Designing a nanobody against a thioesterase domain-containing protein

The target is a thioesterase domain-containing protein from Betaproteobacteria: MSGKPSKRALAQLLGRSRFMRAYGFQLVSADDDSCTISMPFRRALERPGGTVNGPALMAAADCAMWMAIKRHIGIEHDAVTAELNTAFLNAARRETVYCTARILKLGKRMIYGTAECHDRRGKLFTHHSVTYARI

The starting nanobody, numbered sequentially along its chain: QVQLVESGGGLVQAGGSLRLSCAASGFTGTITAMRWYRQAPGKEREWVAAIIVAGGRAYYADSVKGRFTISRDNAKNTVYLQMNSLKPEDTAVYYCNVLSRRGNKPTEEYWGQGTQVTVSA

All structures and binding effects described here were computed, and none was measured.

1. The first variant combined A54→I in CDR2 with R101→Y in CDR3, and was a far better predicted binder than the start. A54 had only grazed the target's strand residues T100, R102 and E116, whereas I54 packed against them. Y101 gave up arginine's hydrogen bond to target H127 but stayed against that ring and reached L89 and L124. The binder's T107 also met L124. Fuller nonpolar packing at either site could explain the gain, and this variant became the reference.

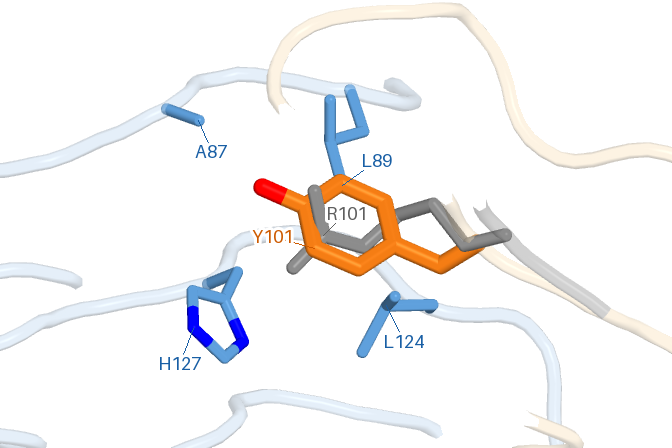
R101→Y beside target A87, L89, L124 and H127, with the old side chain gray, the new one orange and target residues blue. In every panel, a dashed line is a polar contact in that particular model; the text goes by what most predictions agree on, which may be fewer bonds.

2. Swapping T32→L in CDR1 and K105→L in CDR3 was predicted to be strongly deleterious. T32 had lightly touched target L124, and K105 had brushed L89. Adding leucines near leucines might seem favorable, but the variant had no reliable binding pose, and those faint contacts did not explain why.

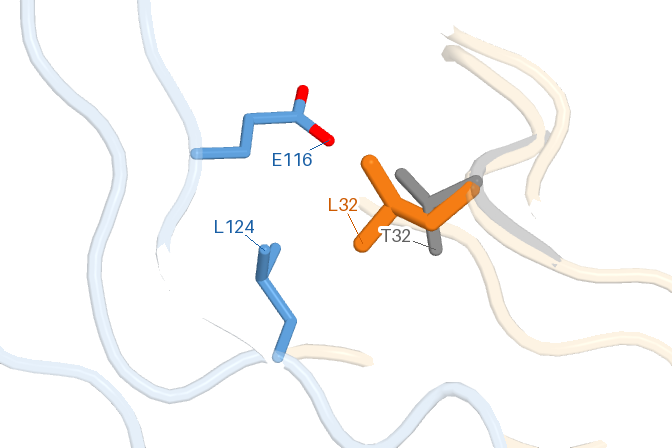
T32→L near target E116 and L124, with the variant overlaid on the reference pose.

3. I54→K with L99→Y in CDR3 gave a much poorer predicted binder, which could not be placed confidently on the target. I54 had packed on target T100, R102 and E116, and L99 on G122. Lysine may have been repelled by R102 despite the nearby glutamate, or tyrosine may have fitted badly against the loop.

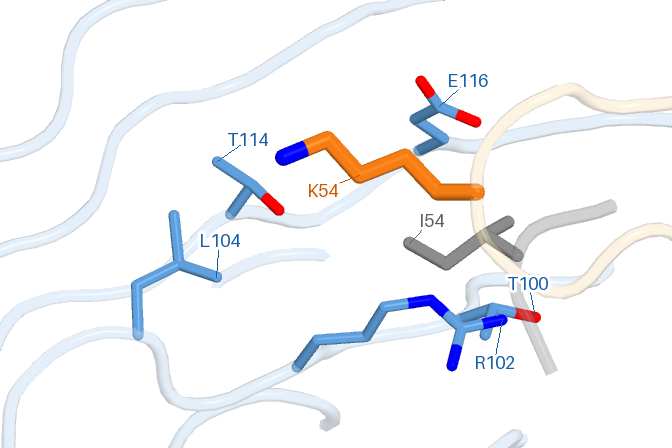
I54→K among target T100, R102, L104, T114 and E116.

4. R35→M in CDR1 and R57→Y in CDR2 were together predicted to be highly deleterious. R35 had hydrogen-bonded to the backbone of target R121, and R57 had rested on V28. Methionine's side chain cannot donate that bond, which may be why no dependable pose emerged, though the tyrosine could also have contributed.

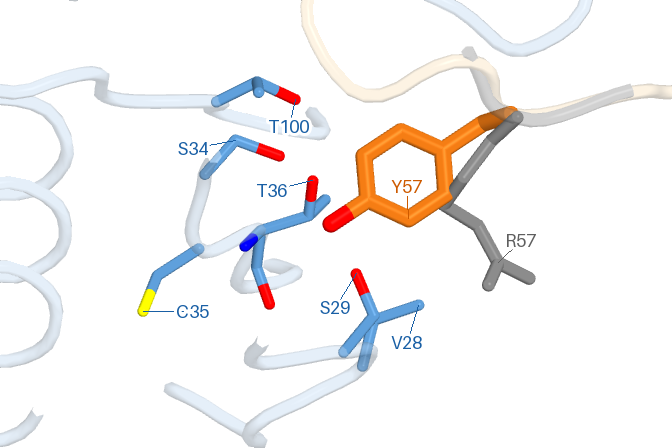
R57→Y overlaid on the reference pose, near target V28, S29, S34, C35, T36 and T100.

5. Two CDR2 swaps, I52→P and R57→G, made a far poorer predicted binder. I52 had lain against target H118, and R57 against V28. Proline restricts the backbone while glycine loosens it and offers no side chain, so altered loop shape and lost packing were both plausible reasons for the uncertain docking.

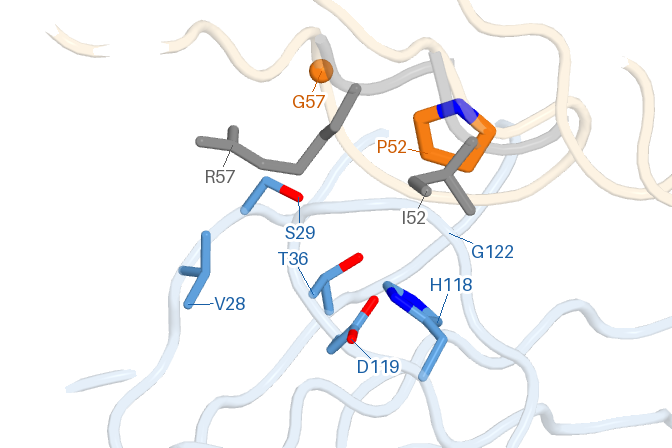
I52→P and R57→G overlaid on the reference pose, near target V28, S29, T36, H118 and G122.

6. The pairing of R57→A with Y59→D, also in CDR2, was predicted to be very deleterious and left the binding mode unresolved. Y59 had packed against target Y98 and R120. Aspartate could in principle pair with an arginine, but it lacks the ring's broad surface, and alanine probably also lost the reach to V28.

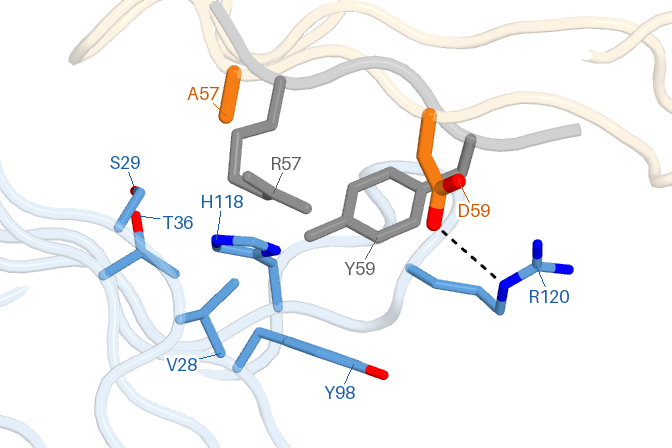
R57→A and Y59→D with target V28, S29, T36, Y98, H118 and R120.

7. With I54→L and R57→E, the design was a better predicted binder. L54 retained the packing on target T100, R102 and E116, added A115, and hydrogen-bonded to R102 through its backbone. E57 traded arginine's contact with V28 for a hydrogen bond to S29, while the binder's Y59 gained contact with H118. Leucine's shape may have suited the strand surface better, though its effect could not be separated from glutamate's. Both swaps entered the reference.

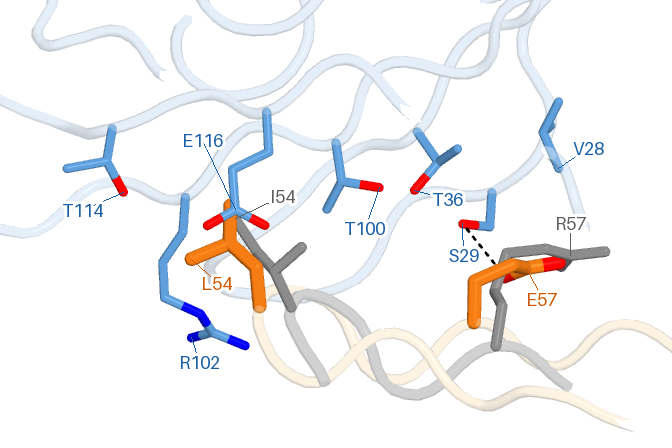
I54→L and R57→E with target V28, S29, T36, T100, R102, T114 and E116.

8. G55→S and E57→L in CDR2 were predicted to be neutral as a pair. G55 had skimmed target D31, S34, T100 and R102, whereas serine packed on T100. L57 replaced the hydrogen bond to S29 with packing on S29 and T36. Elsewhere the binder's T107 gained L89, but L54 lost A115 and Y59 lost H118. Gains and losses apparently balanced, suggesting the S29 bond was replaceable. The reference stayed as it was.

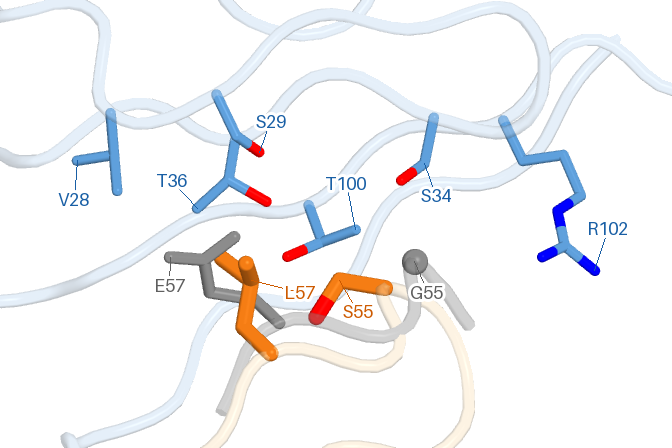
G55→S and E57→L beside target V28, S29, S34, T36, T100 and R102.

9. Combining L99→F with Y101→R in CDR3 was also predicted to be about neutral. F99 extended leucine's contact from target G122 to K123, while R101 kept L89 and H127 but lost L124. The binder's N104 reached A87, and L54's backbone bond to R102 disappeared. The contacts seemed to shift without a net benefit, and neither swap was kept.

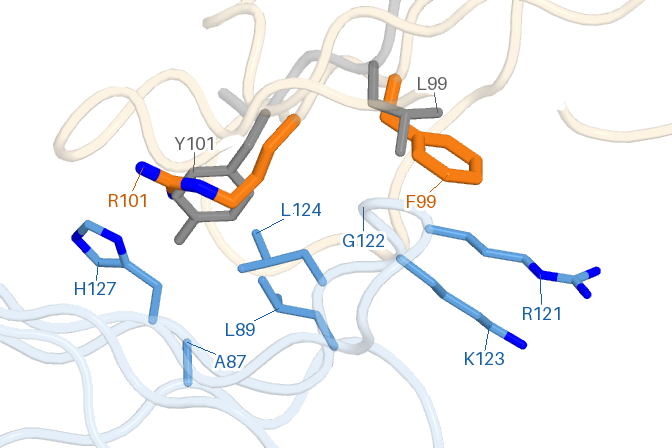
L99→F and Y101→R with target A87, L89, R121, G122, K123, L124 and H127.

10. A variant carrying I52→H and G55→Q was a far poorer predicted binder, with no trustworthy pose. Histidine put a polar ring where isoleucine had packed on target H118. Glutamine added a long side chain where glycine had sat near D31, S34, T100 and R102, perhaps demanding more room than serine had.

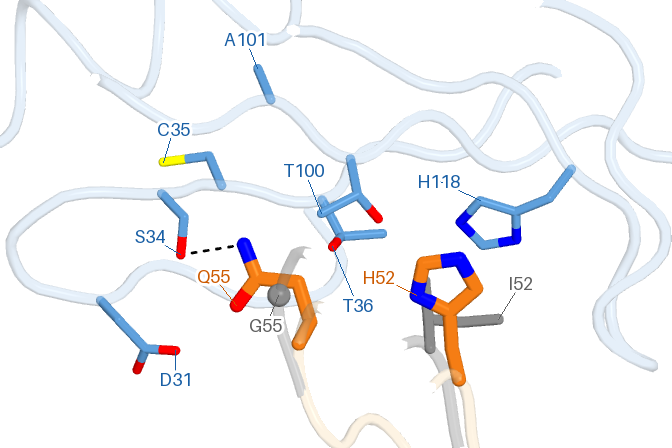
I52→H and G55→Q near target D31, S34, T36, T100 and H118.

11. T32→H together with I52→S was predicted to be severely deleterious, and no convincing complex formed. T32 had only brushed target E116 and L124, while I52 had covered H118. Serine may have been too small and polar to replace that packing, or histidine too bulky for position 32.

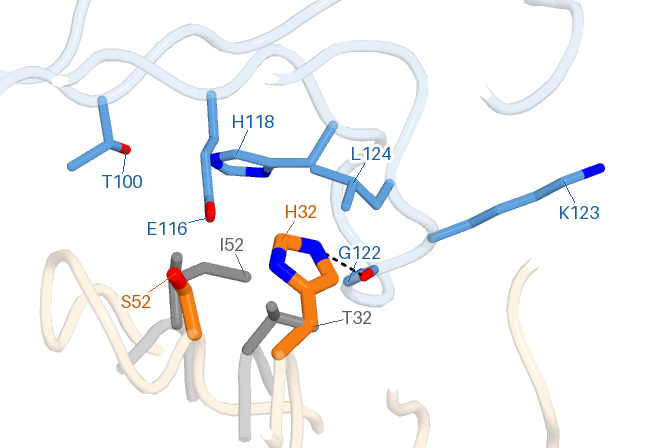
T32→H and I52→S with target T100, E116, H118, G122, K123 and L124.

12. The CDR2 swaps A50→V and G55→N produced a much poorer predicted binder whose placement was uncertain. A50 had packed on target R121, and G55 had lain close to the strands around T100. Both swaps added bulk, so crowding at either site was a possible cause.

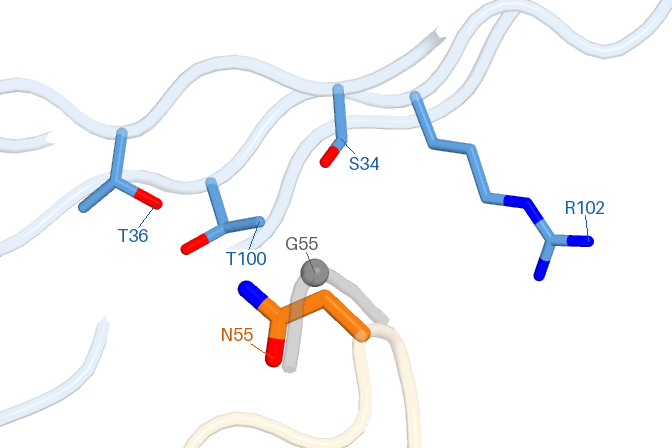
G55→N beside target S34, T36, T100 and R102.

13. L54→S paired with Y101→R was predicted to be strongly deleterious, without a credible pose. L54 had covered target T100, R102, A115 and E116, and Y101 had covered L89, L124 and H127. Since R101 had been tolerated in variant 9, suspicion fell mainly on serine, which offered little of leucine's nonpolar surface.

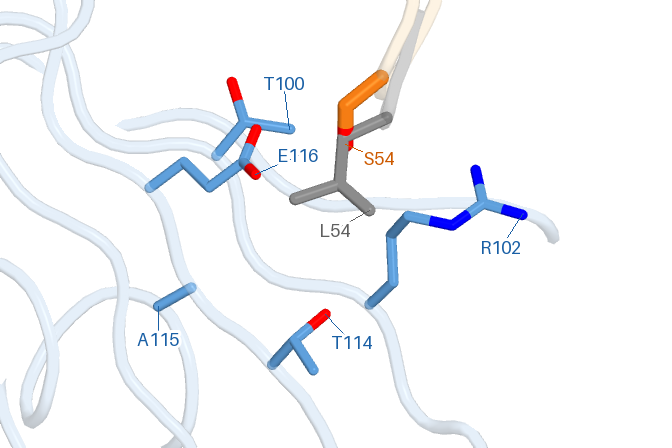
L54→S against target T100, R102, T114, A115 and E116.

14. Y101→R, this time with P106→G in CDR3, yielded a better predicted binder. R101 preserved tyrosine's packing on target L89, L124 and H127, hydrogen-bonded to H127 and formed a salt bridge with E116. P106 had made no lasting contact, and G106 just touched L89. The binder's N104 gained A87 and T107 gained L89, although L54 lost its backbone bond to R102. Arginine had not made this salt bridge in the start or variant 9, so glycine may have freed the loop to position it. This became the reference.

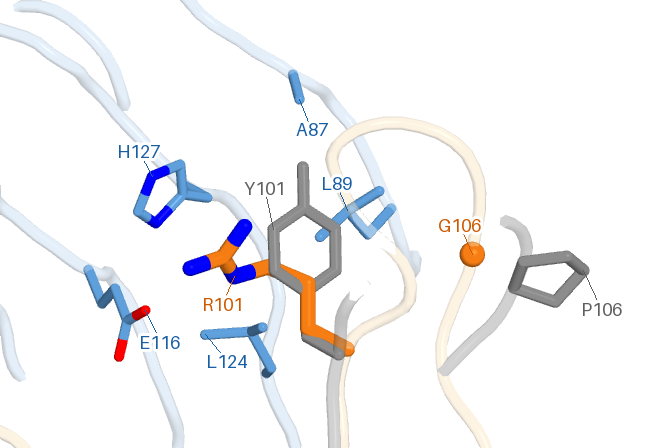
Y101→R and P106→G with target A87, L89, E116, L124 and H127.

15. Introducing L54→R and G55→E was predicted to be highly deleterious, and the docking became unreliable. Arginine replaced a well-packed leucine with a positive charge near target R102. Glutamate put bulk and negative charge where glycine had grazed D31, S34 and T100. Repulsion or crowding could have arisen at either position.

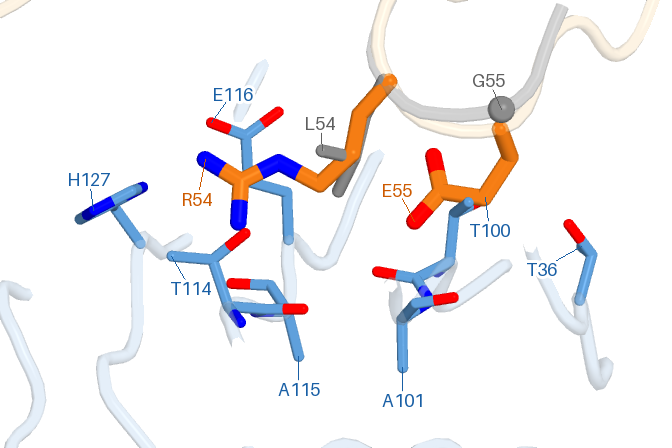
L54→R and G55→E overlaid on the reference pose, near target T36, T100, T114, A115 and E116.

16. Y59→L with N104→Y in CDR3 made a far poorer predicted binder that lacked a well-defined pose. Y59 had spanned target Y98, H118 and R120, and N104 had rested on A87. Leucine may have been unable to replace the flat ring, or tyrosine may have been too large beside A87.

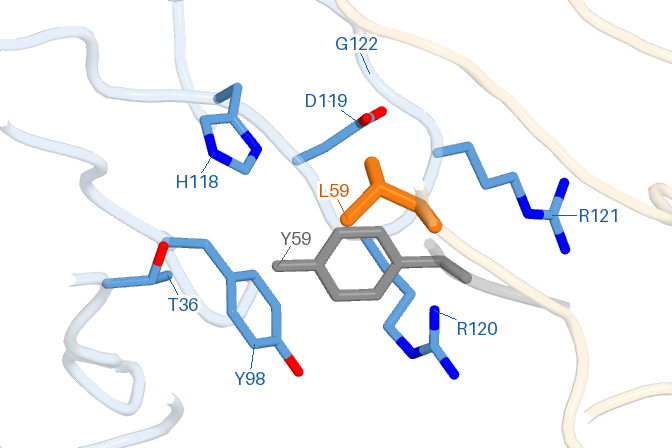
Y59→L near target T36, Y98, H118, R120 and G122.

17. I52→E and L54→I were jointly predicted to be very deleterious, with no secure placement on the target. I52 had packed on target H118, and L54 on the patch around T100. Isoleucine had been accommodated at 54 in an earlier reference, so a charge replacing the nonpolar contact at 52 was the likelier cause.

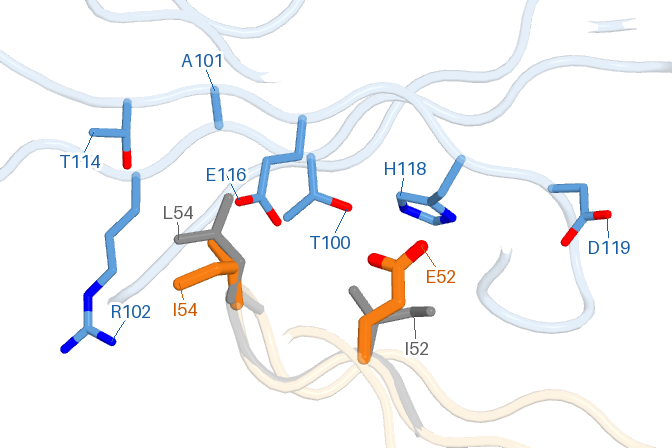
I52→E and L54→I overlaid on the reference pose, near target T100, R102, E116 and H118.

18. Y59→W combined with N104→V gave a much poorer predicted binder, again without a dependable pose. Tryptophan kept an aromatic ring but may have been too wide for tyrosine's place against target Y98, H118 and R120. Valine also removed the polar amide from the residue touching A87, so the cause remained open.

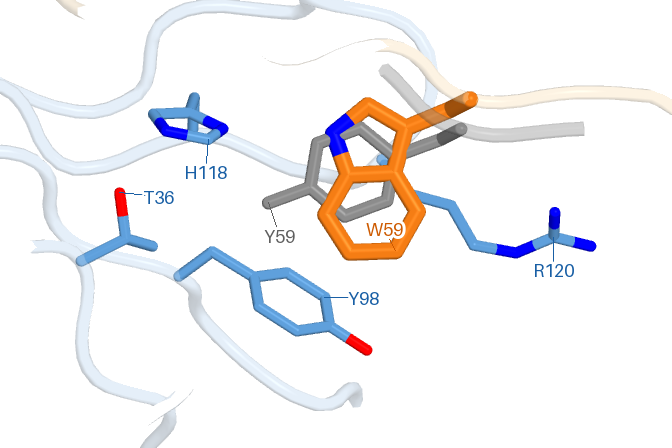
Y59→W beside target T36, Y98, H118 and R120.

The best design overall was variant 14, a far better predicted binder than the start, with a confidently modelled interface. It carried A54→L, R57→E and P106→G, with position 101 back at its original arginine.

Its sequence was: QVQLVESGGGLVQAGGSLRLSCAASGFTGTITAMRWYRQAPGKEREWVAAIIVLGGEAYYADSVKGRFTISRDNAKNTVYLQMNSLKPEDTAVYYCNVLSRRGNKGTEEYWGQGTQVTVSA

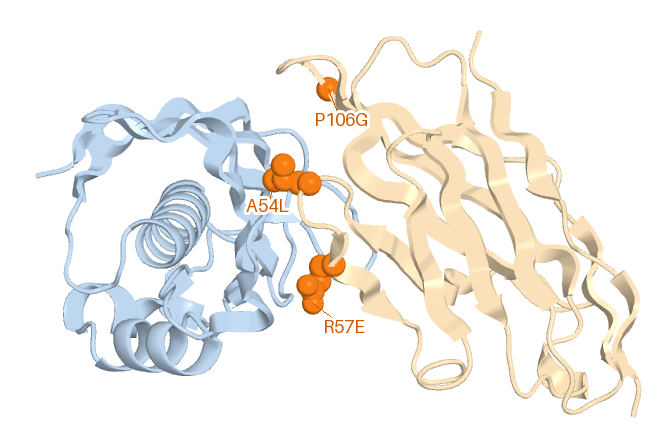
The final complex, with the target pale blue, the nanobody pale orange and side chains that differ from the start as orange spheres.

For this target, the predictions favor a nanobody that covers the strand surface with CDR2 while holding the loop from R120 to L124. Binder position 54 suits a medium-sized hydrophobic residue, such as leucine, against target T100, R102, A115 and E116. Isoleucine at 52 and tyrosine at 59 cover target H118, with the tyrosine also reaching Y98 and R120. Position 57 appears more flexible, accepting glutamate that bonds to target S29 or leucine that packs there.

Along the target loop, the favored arrangement keeps the binder's R35 bonded to the R121 backbone and the Y60 backbone bonded to R120. Binder W47 and A50 pack on R121, A33 and L99 on G122, and T32 on L124. In CDR3, the predictions favor arginine at 101 together with glycine at 106, so that the arginine packs on target L89, L124 and H127 and pairs with E116. Nearby, binder N104 rests on A87, and T107 packs on L89 and L124 and bonds to N90.

The predictions argue against polar or charged residues at binder positions 52 and 54, proline at 52, anything larger than serine at 55, added bulk at 32 or 50, and replacing R35, Y59 or N104. Every swap was tested with a partner, so these preferences are inferences from pairs.